Q: Which surface of the target does the binder cover?

A: A patch of strands and adjoining loops, mixing hydrophobic and acidic side chains, on a molybdenum cofactor oxidoreductase dimerisation domain-containing protein from Nocardioides. All structures and outcomes here are computed, and none is measured.

Q: The target sequence is: MMTDAGLPQPSGCQPLDPRVAIDTAVEAREGRMCVLRGTACVHDATVAIVEVSTDGGESWHEATLTGPNEPAGPVEWEHPWVPEAPGVHTLLARATDSRGRRHDVGRDRLRVSRA

The starting antibody Fv is: VH: QVQLQESGPGLVKPSETLSLTCTVSGGSIINGIYSWGWIRQPPGKGLEWIGSIYLSGSKYYNPSLKSRVTISVDTSKNQFSLKMNSMTAADTAVYYCARRELFPPGSGGGPNPSGLIYWGQGTLVTVSS VL: QSALTQPPSVSGAPGQRVAISCTGSSALIVFGNGVHWYQQLPRTAPKLLIYGTSNRPSGVPDRFSGSQSGTSASLVITGLQPEDEADYFCQSRDFFHNAGVFGTGTKVTVL

A model of the two together, with the target as the first chain:
Amino acid sequence: MMTDAGLPQPSGCQPLDPRVAIDTAVEAREGRMCVLRGTACVHDATVAIVEVSTDGGESWHEATLTGPNEPAGPVEWEHPWVPEAPGVHTLLARATDSRGRRHDVGRDRLRVSRA
Amino acid sequence: QVQLQESGPGLVKPSETLSLTCTVSGGSIINGIYSWGWIRQPPGKGLEWIGSIYLSGSKYYNPSLKSRVTISVDTSKNQFSLKMNSMTAADTAVYYCARRELFPPGSGGGPNPSGLIYWGQGTLVTVSS
Amino acid sequence: QSALTQPPSVSGAPGQRVAISCTGSSALIVFGNGVHWYQQLPRTAPKLLIYGTSNRPSGVPDRFSGSQSGTSASLVITGLQPEDEADYFCQSRDFFHNAGVFGTGTKVTVL
């Protein structure tokens, strides 16, 4: 993992890094399963829980943490989802760390194609 | 040691609303990494998950019960509660509260596994006229 | 809704090996957050026996083990002892409905 200065850094996340990132480079189609993915990272703790919303925060789902979950390291997550409508969906993700702190919500948009 | 204790009525009339409370002692409910759950077991039958809540306000309900179930938290009393409307004889069961534990990942990393490690002793709720 | 199916009963003599299956959809077994197992002695609350498919909490004997293959998870008890006579439940999470799901339960009888 590289800093904005391009220099090698420790494998932990940095204080200015986004706490939660959603990978929107994914194709989504109404009625077909789409696996949402992303990362979460807390510079002074591990990530315990990631929750994802595909409806702008009206409802939340616990994501599955995948890959390594090291102290102060980034963890990958995934959430299988079947979109029920076409159009732009507001995606939210939030993390709770190993100390019980909830961090700022990651936010992005994803266009869902018609079936 | 964290301990959970269910409290509420043991008898409920058909069509009425069940209200149960789980009191947490030996630990604080304000820890945001745990989910707090309700499970029931009809006499002589299996376990059925009712729902759970995180302190964040996230709530997860059994789809077959969702229309009549509400779970809430009262952090000032260190309690969480179950409200279930429109009770019928089929709802007669032992009701348990539980905390879902997150275990640390292994030494090489990996996901945080979980499970329901702390349970209340259970309280029988009978639905009868 | 989603179901986790277990055999209604299994039996074995003291010292023998018994296995309990827990079968469900890929939504429960493959995409869930691991399969958990609970032991329930008569008139008591369930006790967590295996979490995340194969991990034992502190205090659970190593004669209990868990594994998964495909859409089936398994709890194995080796060296069966009289105190193992109980009901056993698997549990997983259905990611489509964001719901916890318990298996149908298995009564283990020690002959």

How are residues named?

A: HC and LC mark the antibody's heavy and light chains, each numbered sequentially; unmarked residues belong to the target. Each variant is compared with the template, the best design so far.

Q: What comes of HC Phe103Tyr + HC Ser114His + LC Phe31Tyr? Only LC Phe31 has steady contacts, with Met33 and Pro80.

A: This variant is predicted to bind better and becomes the template. HC Tyr103, in CDR-H3, meets Ala48 and Leu65 and forms a backbone-to-backbone hydrogen bond with Ala48. LC Tyr31 keeps the old contacts and HC His114 makes none, so HC Tyr103 is the likeliest contributor, though it is not isolated.

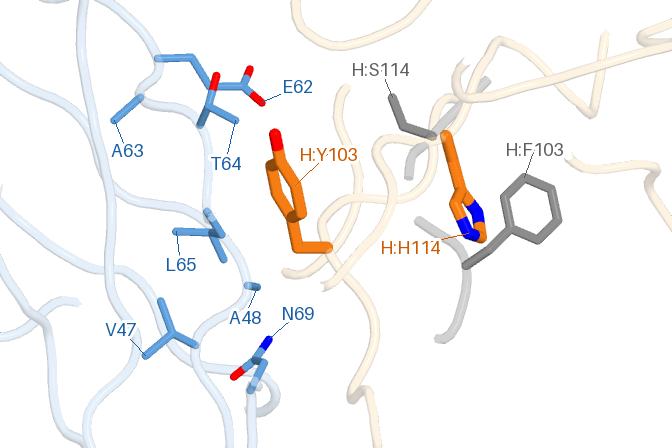
HC Phe103Tyr + HC Ser114His near Ala48 and Leu65, with old side chains gray, new ones orange and target residues blue. These views use one predicted model apiece and draw its polar contacts as dashes; the description keeps to bonds found in a majority of the models.

Q: And HC Ser58Arg + HC Pro111Val + LC Asn33Arg? The serine, in CDR-H2, hydrogen-bonds to Glu51 and Arg94, the proline rests on Leu65, and the asparagine grazes Thr64.

A: Predicted binding is far worse, with no reliable placement of the antibody. A long cation beside Arg94 may be unwelcome.

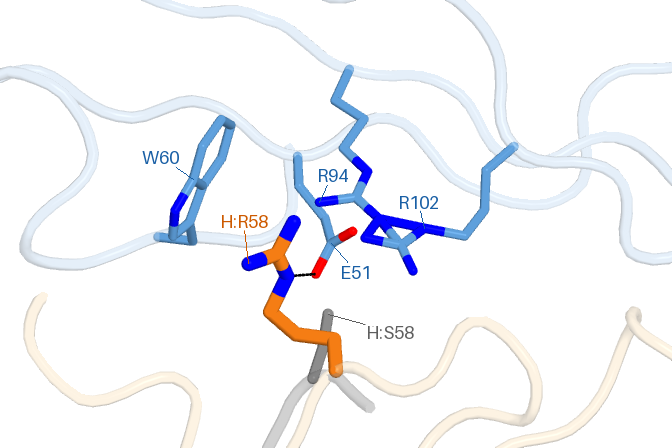
HC Ser58Arg with Glu51 and Arg94.

Q: What about HC Leu55Phe + HC Ser58Arg + LC Val30Gly, where only the serine has lasting contacts?

A: It is predicted to bind far worse. HC Phe55 reaches Ile49 and Thr96. HC Arg58 forms a salt bridge with Glu51 but lies near Arg94, so repulsion may outweigh that gain.

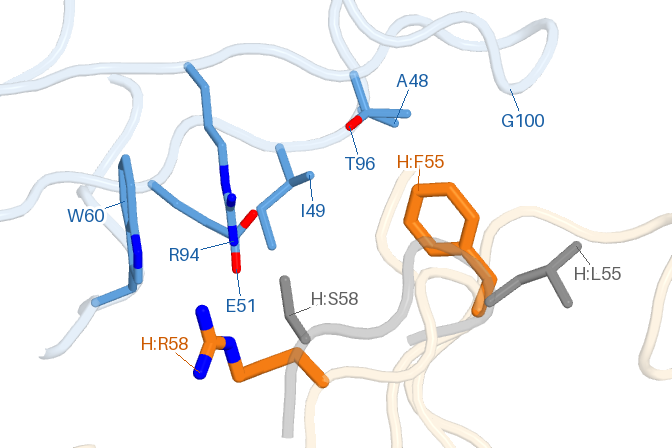
HC Ser58Arg + HC Leu55Phe with Ile49, Glu51 and Arg94.

Q: HC Pro104 has a backbone hydrogen bond to Asn69; in CDR-L3, LC Arg93 touches Glu62 and LC Phe95 touches Pro80. What of HC Pro104Leu + LC Arg93Tyr + LC Phe95Tyr?

A: Far worse binding is predicted. LC Tyr95 meets Glu62, Pro80 and Thr64, but the other two positions disengage, and the HC Tyr103 bond to Ala48 goes. Losing proline's rigidity and arginine's charge could both matter.

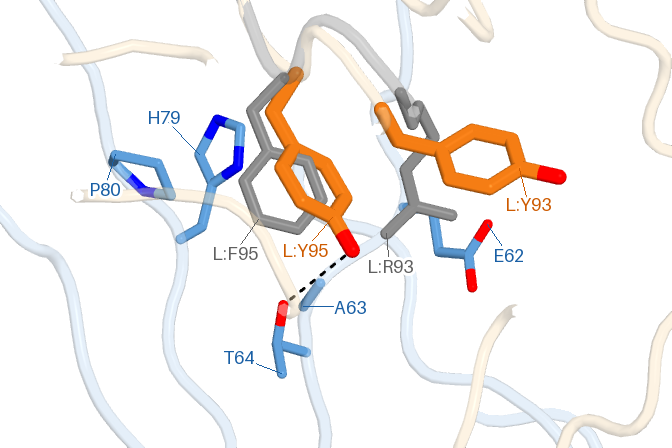
LC Phe95Tyr + LC Arg93Tyr with Glu62, Thr64 and Pro80.

Q: Take just HC Leu55Phe + HC Ser58Arg, replacing a leucine without steady contacts and the serine bonded to Glu51 and Arg94.

A: The pair is predicted to bind far worse and yields no trustworthy pose. HC Arg58 is common to three such results, which casts suspicion on it.

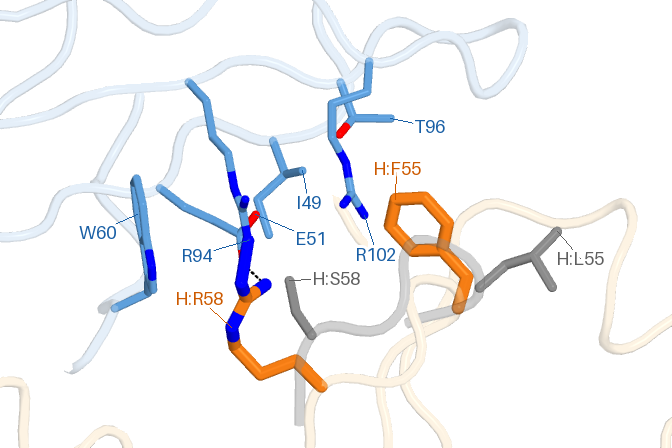
HC Ser58Arg + HC Leu55Phe with Glu51, Arg94 and Thr96.

Q: How about HC Tyr60Met + HC Arg100Tyr? The tyrosine bonds to Glu51 and leans on Trp60; the arginine salt-bridges Glu62.

A: Binding is predicted to be far worse, and the pose is uncertain. Two acidic side chains lose their partners, a plausible cause.

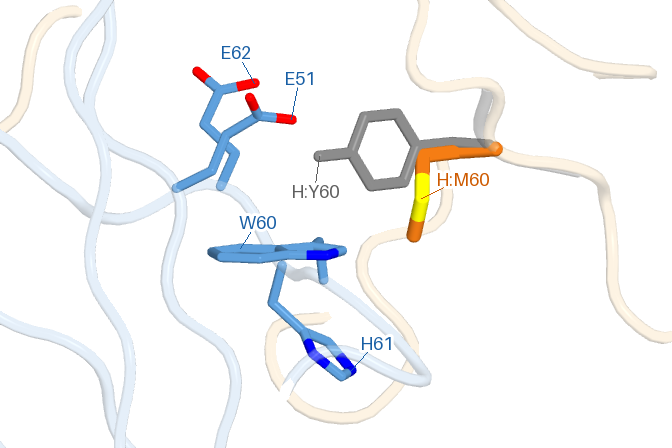
HC Tyr60Met, laid onto the template's pose, with Glu51 and Trp60.

Q: And HC Ser58Met + HC Tyr103His + HC Gly110Asn? These hold Glu51 and Arg94, hold Ala48 and Leu65, and skim Thr66 and Gly67, respectively.

A: This one is predicted to bind worse. HC Met58 touches Glu51 without hydrogen bonding, HC His103 only brushes Thr46, Val47 and Asn69, and HC Asn110 is disengaged. The lost hydrogen bonds probably matter.

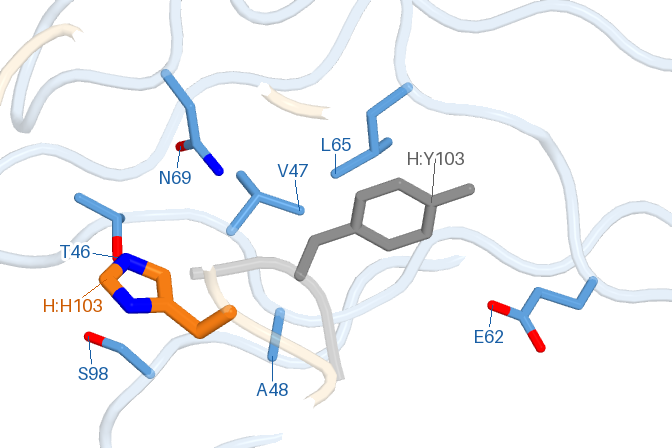
HC Tyr103His with Thr46, Val47 and Asn69.

Q: What follows from HC Gly32Ile + HC Tyr60Leu + HC Tyr103Phe? The glycine grazes Thr96 and Gly100; the tyrosines engage Glu51 and Trp60, and Ala48 and Leu65.

A: Far worse predicted binding, without a dependable pose. Leucine, like methionine, cannot donate a side-chain hydrogen bond to Glu51, which may contribute.

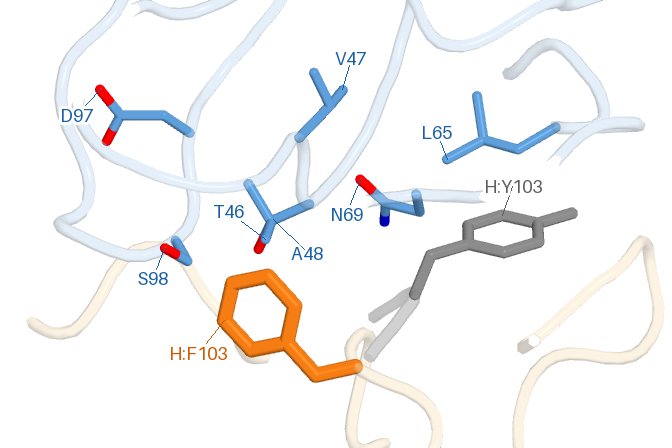
HC Tyr103Phe, laid onto the template's pose, with Ala48 and Leu65.

Q: Consider HC Tyr103Phe + LC Tyr31Arg, at the contacts with Ala48 and Leu65 and with Met33 and Pro80.

A: The variant is predicted to bind far worse. The pose shifts, HC Phe103 comes away, and LC Arg31 pairs with Glu78 but approaches Arg37. The Met33 and Pro80 patch seems to prefer a ring to a charge.

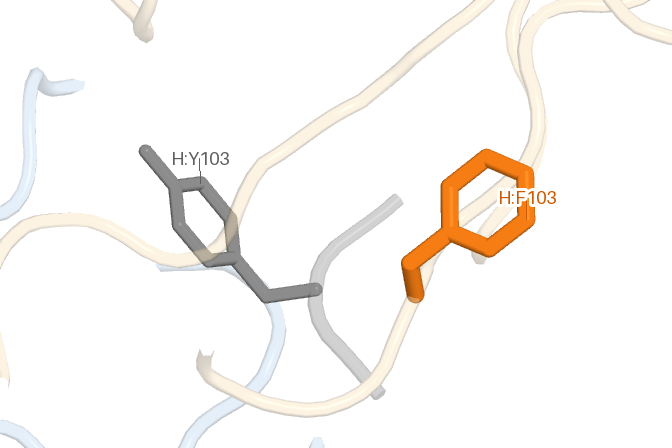
HC Tyr103Phe, with the old binder laid onto the new pose and no target residue close enough to draw.

Q: What about HC Leu102Arg + HC Tyr103His? The leucine lies against Ala48 and Ile49, the tyrosine against Ala48 and Leu65.

A: The prediction is far worse binding, with no credible pose. This hydrophobic patch probably suits polar replacements poorly.

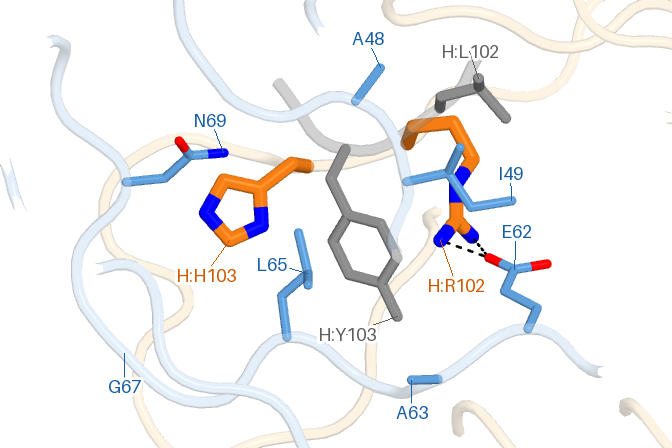
HC Tyr103His + HC Leu102Arg with Ala48, Ile49 and Leu65.

Q: And HC Gly32Asn + LC Arg93Ile + LC Phe96Asn? The glycine skims Thr96 and Gly100, the arginine meets Glu62, and the phenylalanine covers Met33 and Val82.

A: It is predicted to bind worse. HC Asn32 contacts Gly100, but LC Ile93 only grazes Glu62, and LC Asn96 hardly reaches His61 and Val82. Both LC sites appear less well matched chemically.

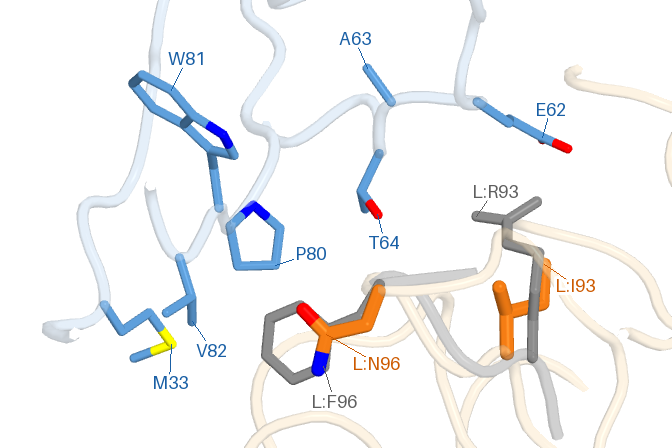
LC Phe96Asn + LC Arg93Ile with Met33, Glu62 and Val82.

Q: How does HC Ile33Val + LC Tyr31Phe + LC Phe96Leu fare? The isoleucine touches Ala48 and Ser98; both rings touch Met33, plus Pro80 and Val82 respectively.

A: Predicted binding is about the same, so the template stays. Contacts largely persist, though LC Leu96 leaves Met33. The LC Tyr31 hydroxyl looks dispensable.

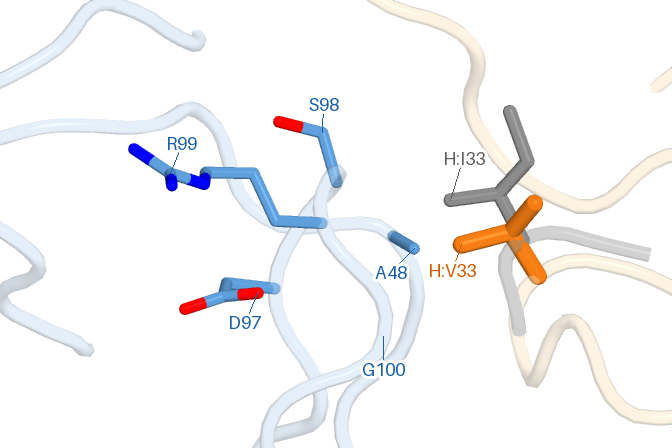
HC Ile33Val with Ala48 and Ser98.

Q: What of HC Leu55Phe + HC Ile117Glu + LC Phe96Ile? Only the phenylalanine has steady partners, Met33 and Val82.

A: Better binding is predicted, and all three enter the template. HC Phe55 meets Ala48 and Thr96, while LC Ile96 meets Met33 and Pro80 and bonds through its backbone to His61. HC Glu117 makes no lasting contact. The new packing may help, and HC Phe55 now seems an unlikely cause of the earlier losses.

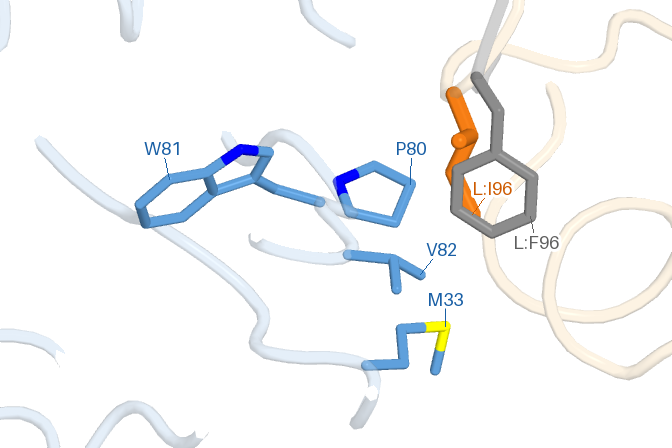
LC Phe96Ile with Met33, Pro80 and Val82.

Q: And HC Ser35Met + LC Phe95Pro? The serine, in CDR-H1, has no steady partner; the phenylalanine touches Glu62, Ala63 and Pro80.

A: The pair is predicted to bind better and is carried forward. HC Met35 reaches Ile49, LC Pro95 keeps only Pro80, and HC Tyr54 gains Ala48, Thr96 and a bond to the Asp97 backbone. Fuller hydrophobic packing or a stiffer CDR-L3 could explain it.

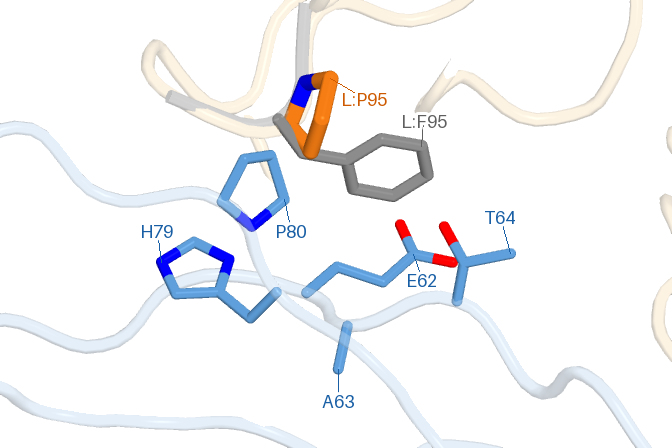
LC Phe95Pro with Glu62, Ala63 and Pro80.

Q: Here HC Phe55 rests on Gly100, and HC Tyr103 lies against Leu65, bonding to its backbone and to Asn69. What about HC Phe55Gln + HC Tyr103Ser?

A: Worse binding is predicted. HC Gln55 disengages, HC Ser103 touches only Ala48, and HC Met35 loses Ile49. Removing two rings probably leaves the surface less well filled.

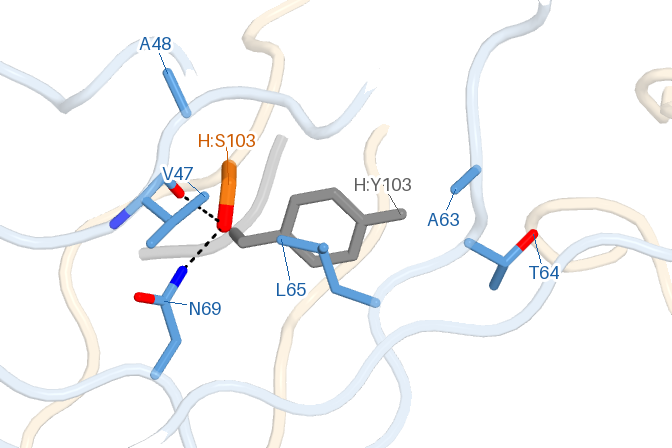
HC Tyr103Ser with Ala48, Leu65 and Asn69.

Q: Consider HC Phe55Gln + LC Gly32Asn + LC Arg93Tyr. The phenylalanine meets Gly100, the glycine grazes Thr64, and the arginine salt-bridges Glu62 and bonds to its backbone and Thr64.

A: It is predicted to bind far worse. The pose moves, HC Gln55 and LC Tyr93 hold nothing steadily, and LC Asn32 still only brushes Thr64. Losing the arginine's network is a likely factor.

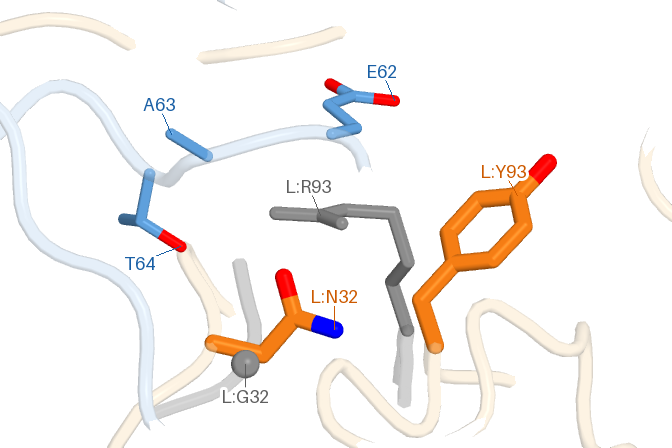
LC Arg93Tyr + LC Gly32Asn with Glu62 and Thr64.

Q: And HC Tyr54Trp + LC Arg93Tyr? The tyrosine contacts Ala48, Ile49, Thr96 and the Asp97 backbone; the arginine grips Glu62 and Thr64.

A: Predicted binding is worse. HC Trp54 keeps Ile49 and Thr96 but loses Ala48 and Asp97, and LC Tyr93 merely touches Glu62. Both give up hydrogen bonds, so either could be responsible.

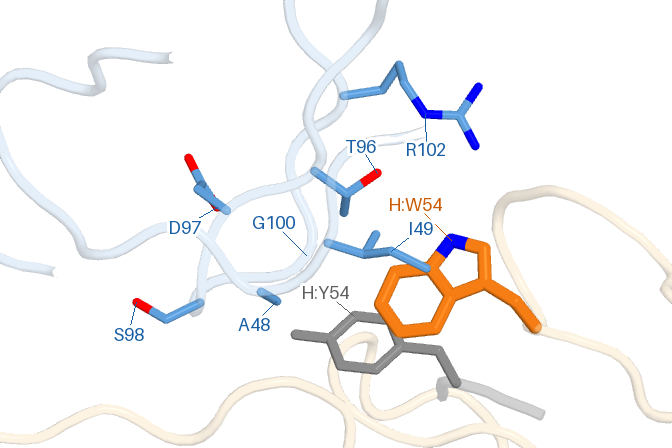
HC Tyr54Trp with Ile49, Thr96 and Asp97.

Q: Which design is best overall?

A: The template carrying HC Ser35Met + HC Leu55Phe + HC Phe103Tyr + HC Ser114His + HC Ile117Glu + LC Phe31Tyr + LC Phe95Pro + LC Phe96Ile. It is predicted to bind far better than the start, with a confidently modelled interface.

Its sequence is: VH: QVQLQESGPGLVKPSETLSLTCTVSGGSIINGIYMWGWIRQPPGKGLEWIGSIYFSGSKYYNPSLKSRVTISVDTSKNQFSLKMNSMTAADTAVYYCARRELYPPGSGGGPNPHGLEYWGQGTLVTVSS VL: QSALTQPPSVSGAPGQRVAISCTGSSALIVYGNGVHWYQQLPRTAPKLLIYGTSNRPSGVPDRFSGSQSGTSASLVITGLQPEDEADYFCQSRDPIHNAGVFGTGTKVTVL

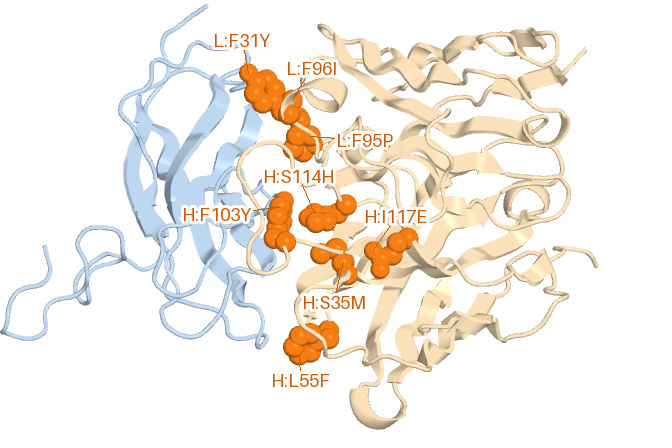
The whole final complex, with the target pale blue, the binder pale orange and side chains differing from the start as orange spheres.

Q: What does this target want from a binder?

A: The predictions favor arginines at HC 100 and LC 93 for Glu62, and tyrosine at HC 60 to hydrogen-bond Glu51. Around Ala48, Ile49, Thr96 and Gly100 they favor hydrophobic cover from HC Met35, HC Tyr54, HC Phe55 and HC Leu102, with HC Tyr103 against Leu65. The Met33 and Pro80 patch suits an aromatic ring at LC 31, proline at LC 95 and a hydrophobic residue at LC 96.

They disfavor long side chains at HC 58, especially arginine near Arg94, along with charges on the hydrophobic patches and replacing HC Tyr60, HC Tyr103 or LC Arg93. Because replacements always come in groups, each single-position preference remains an inference.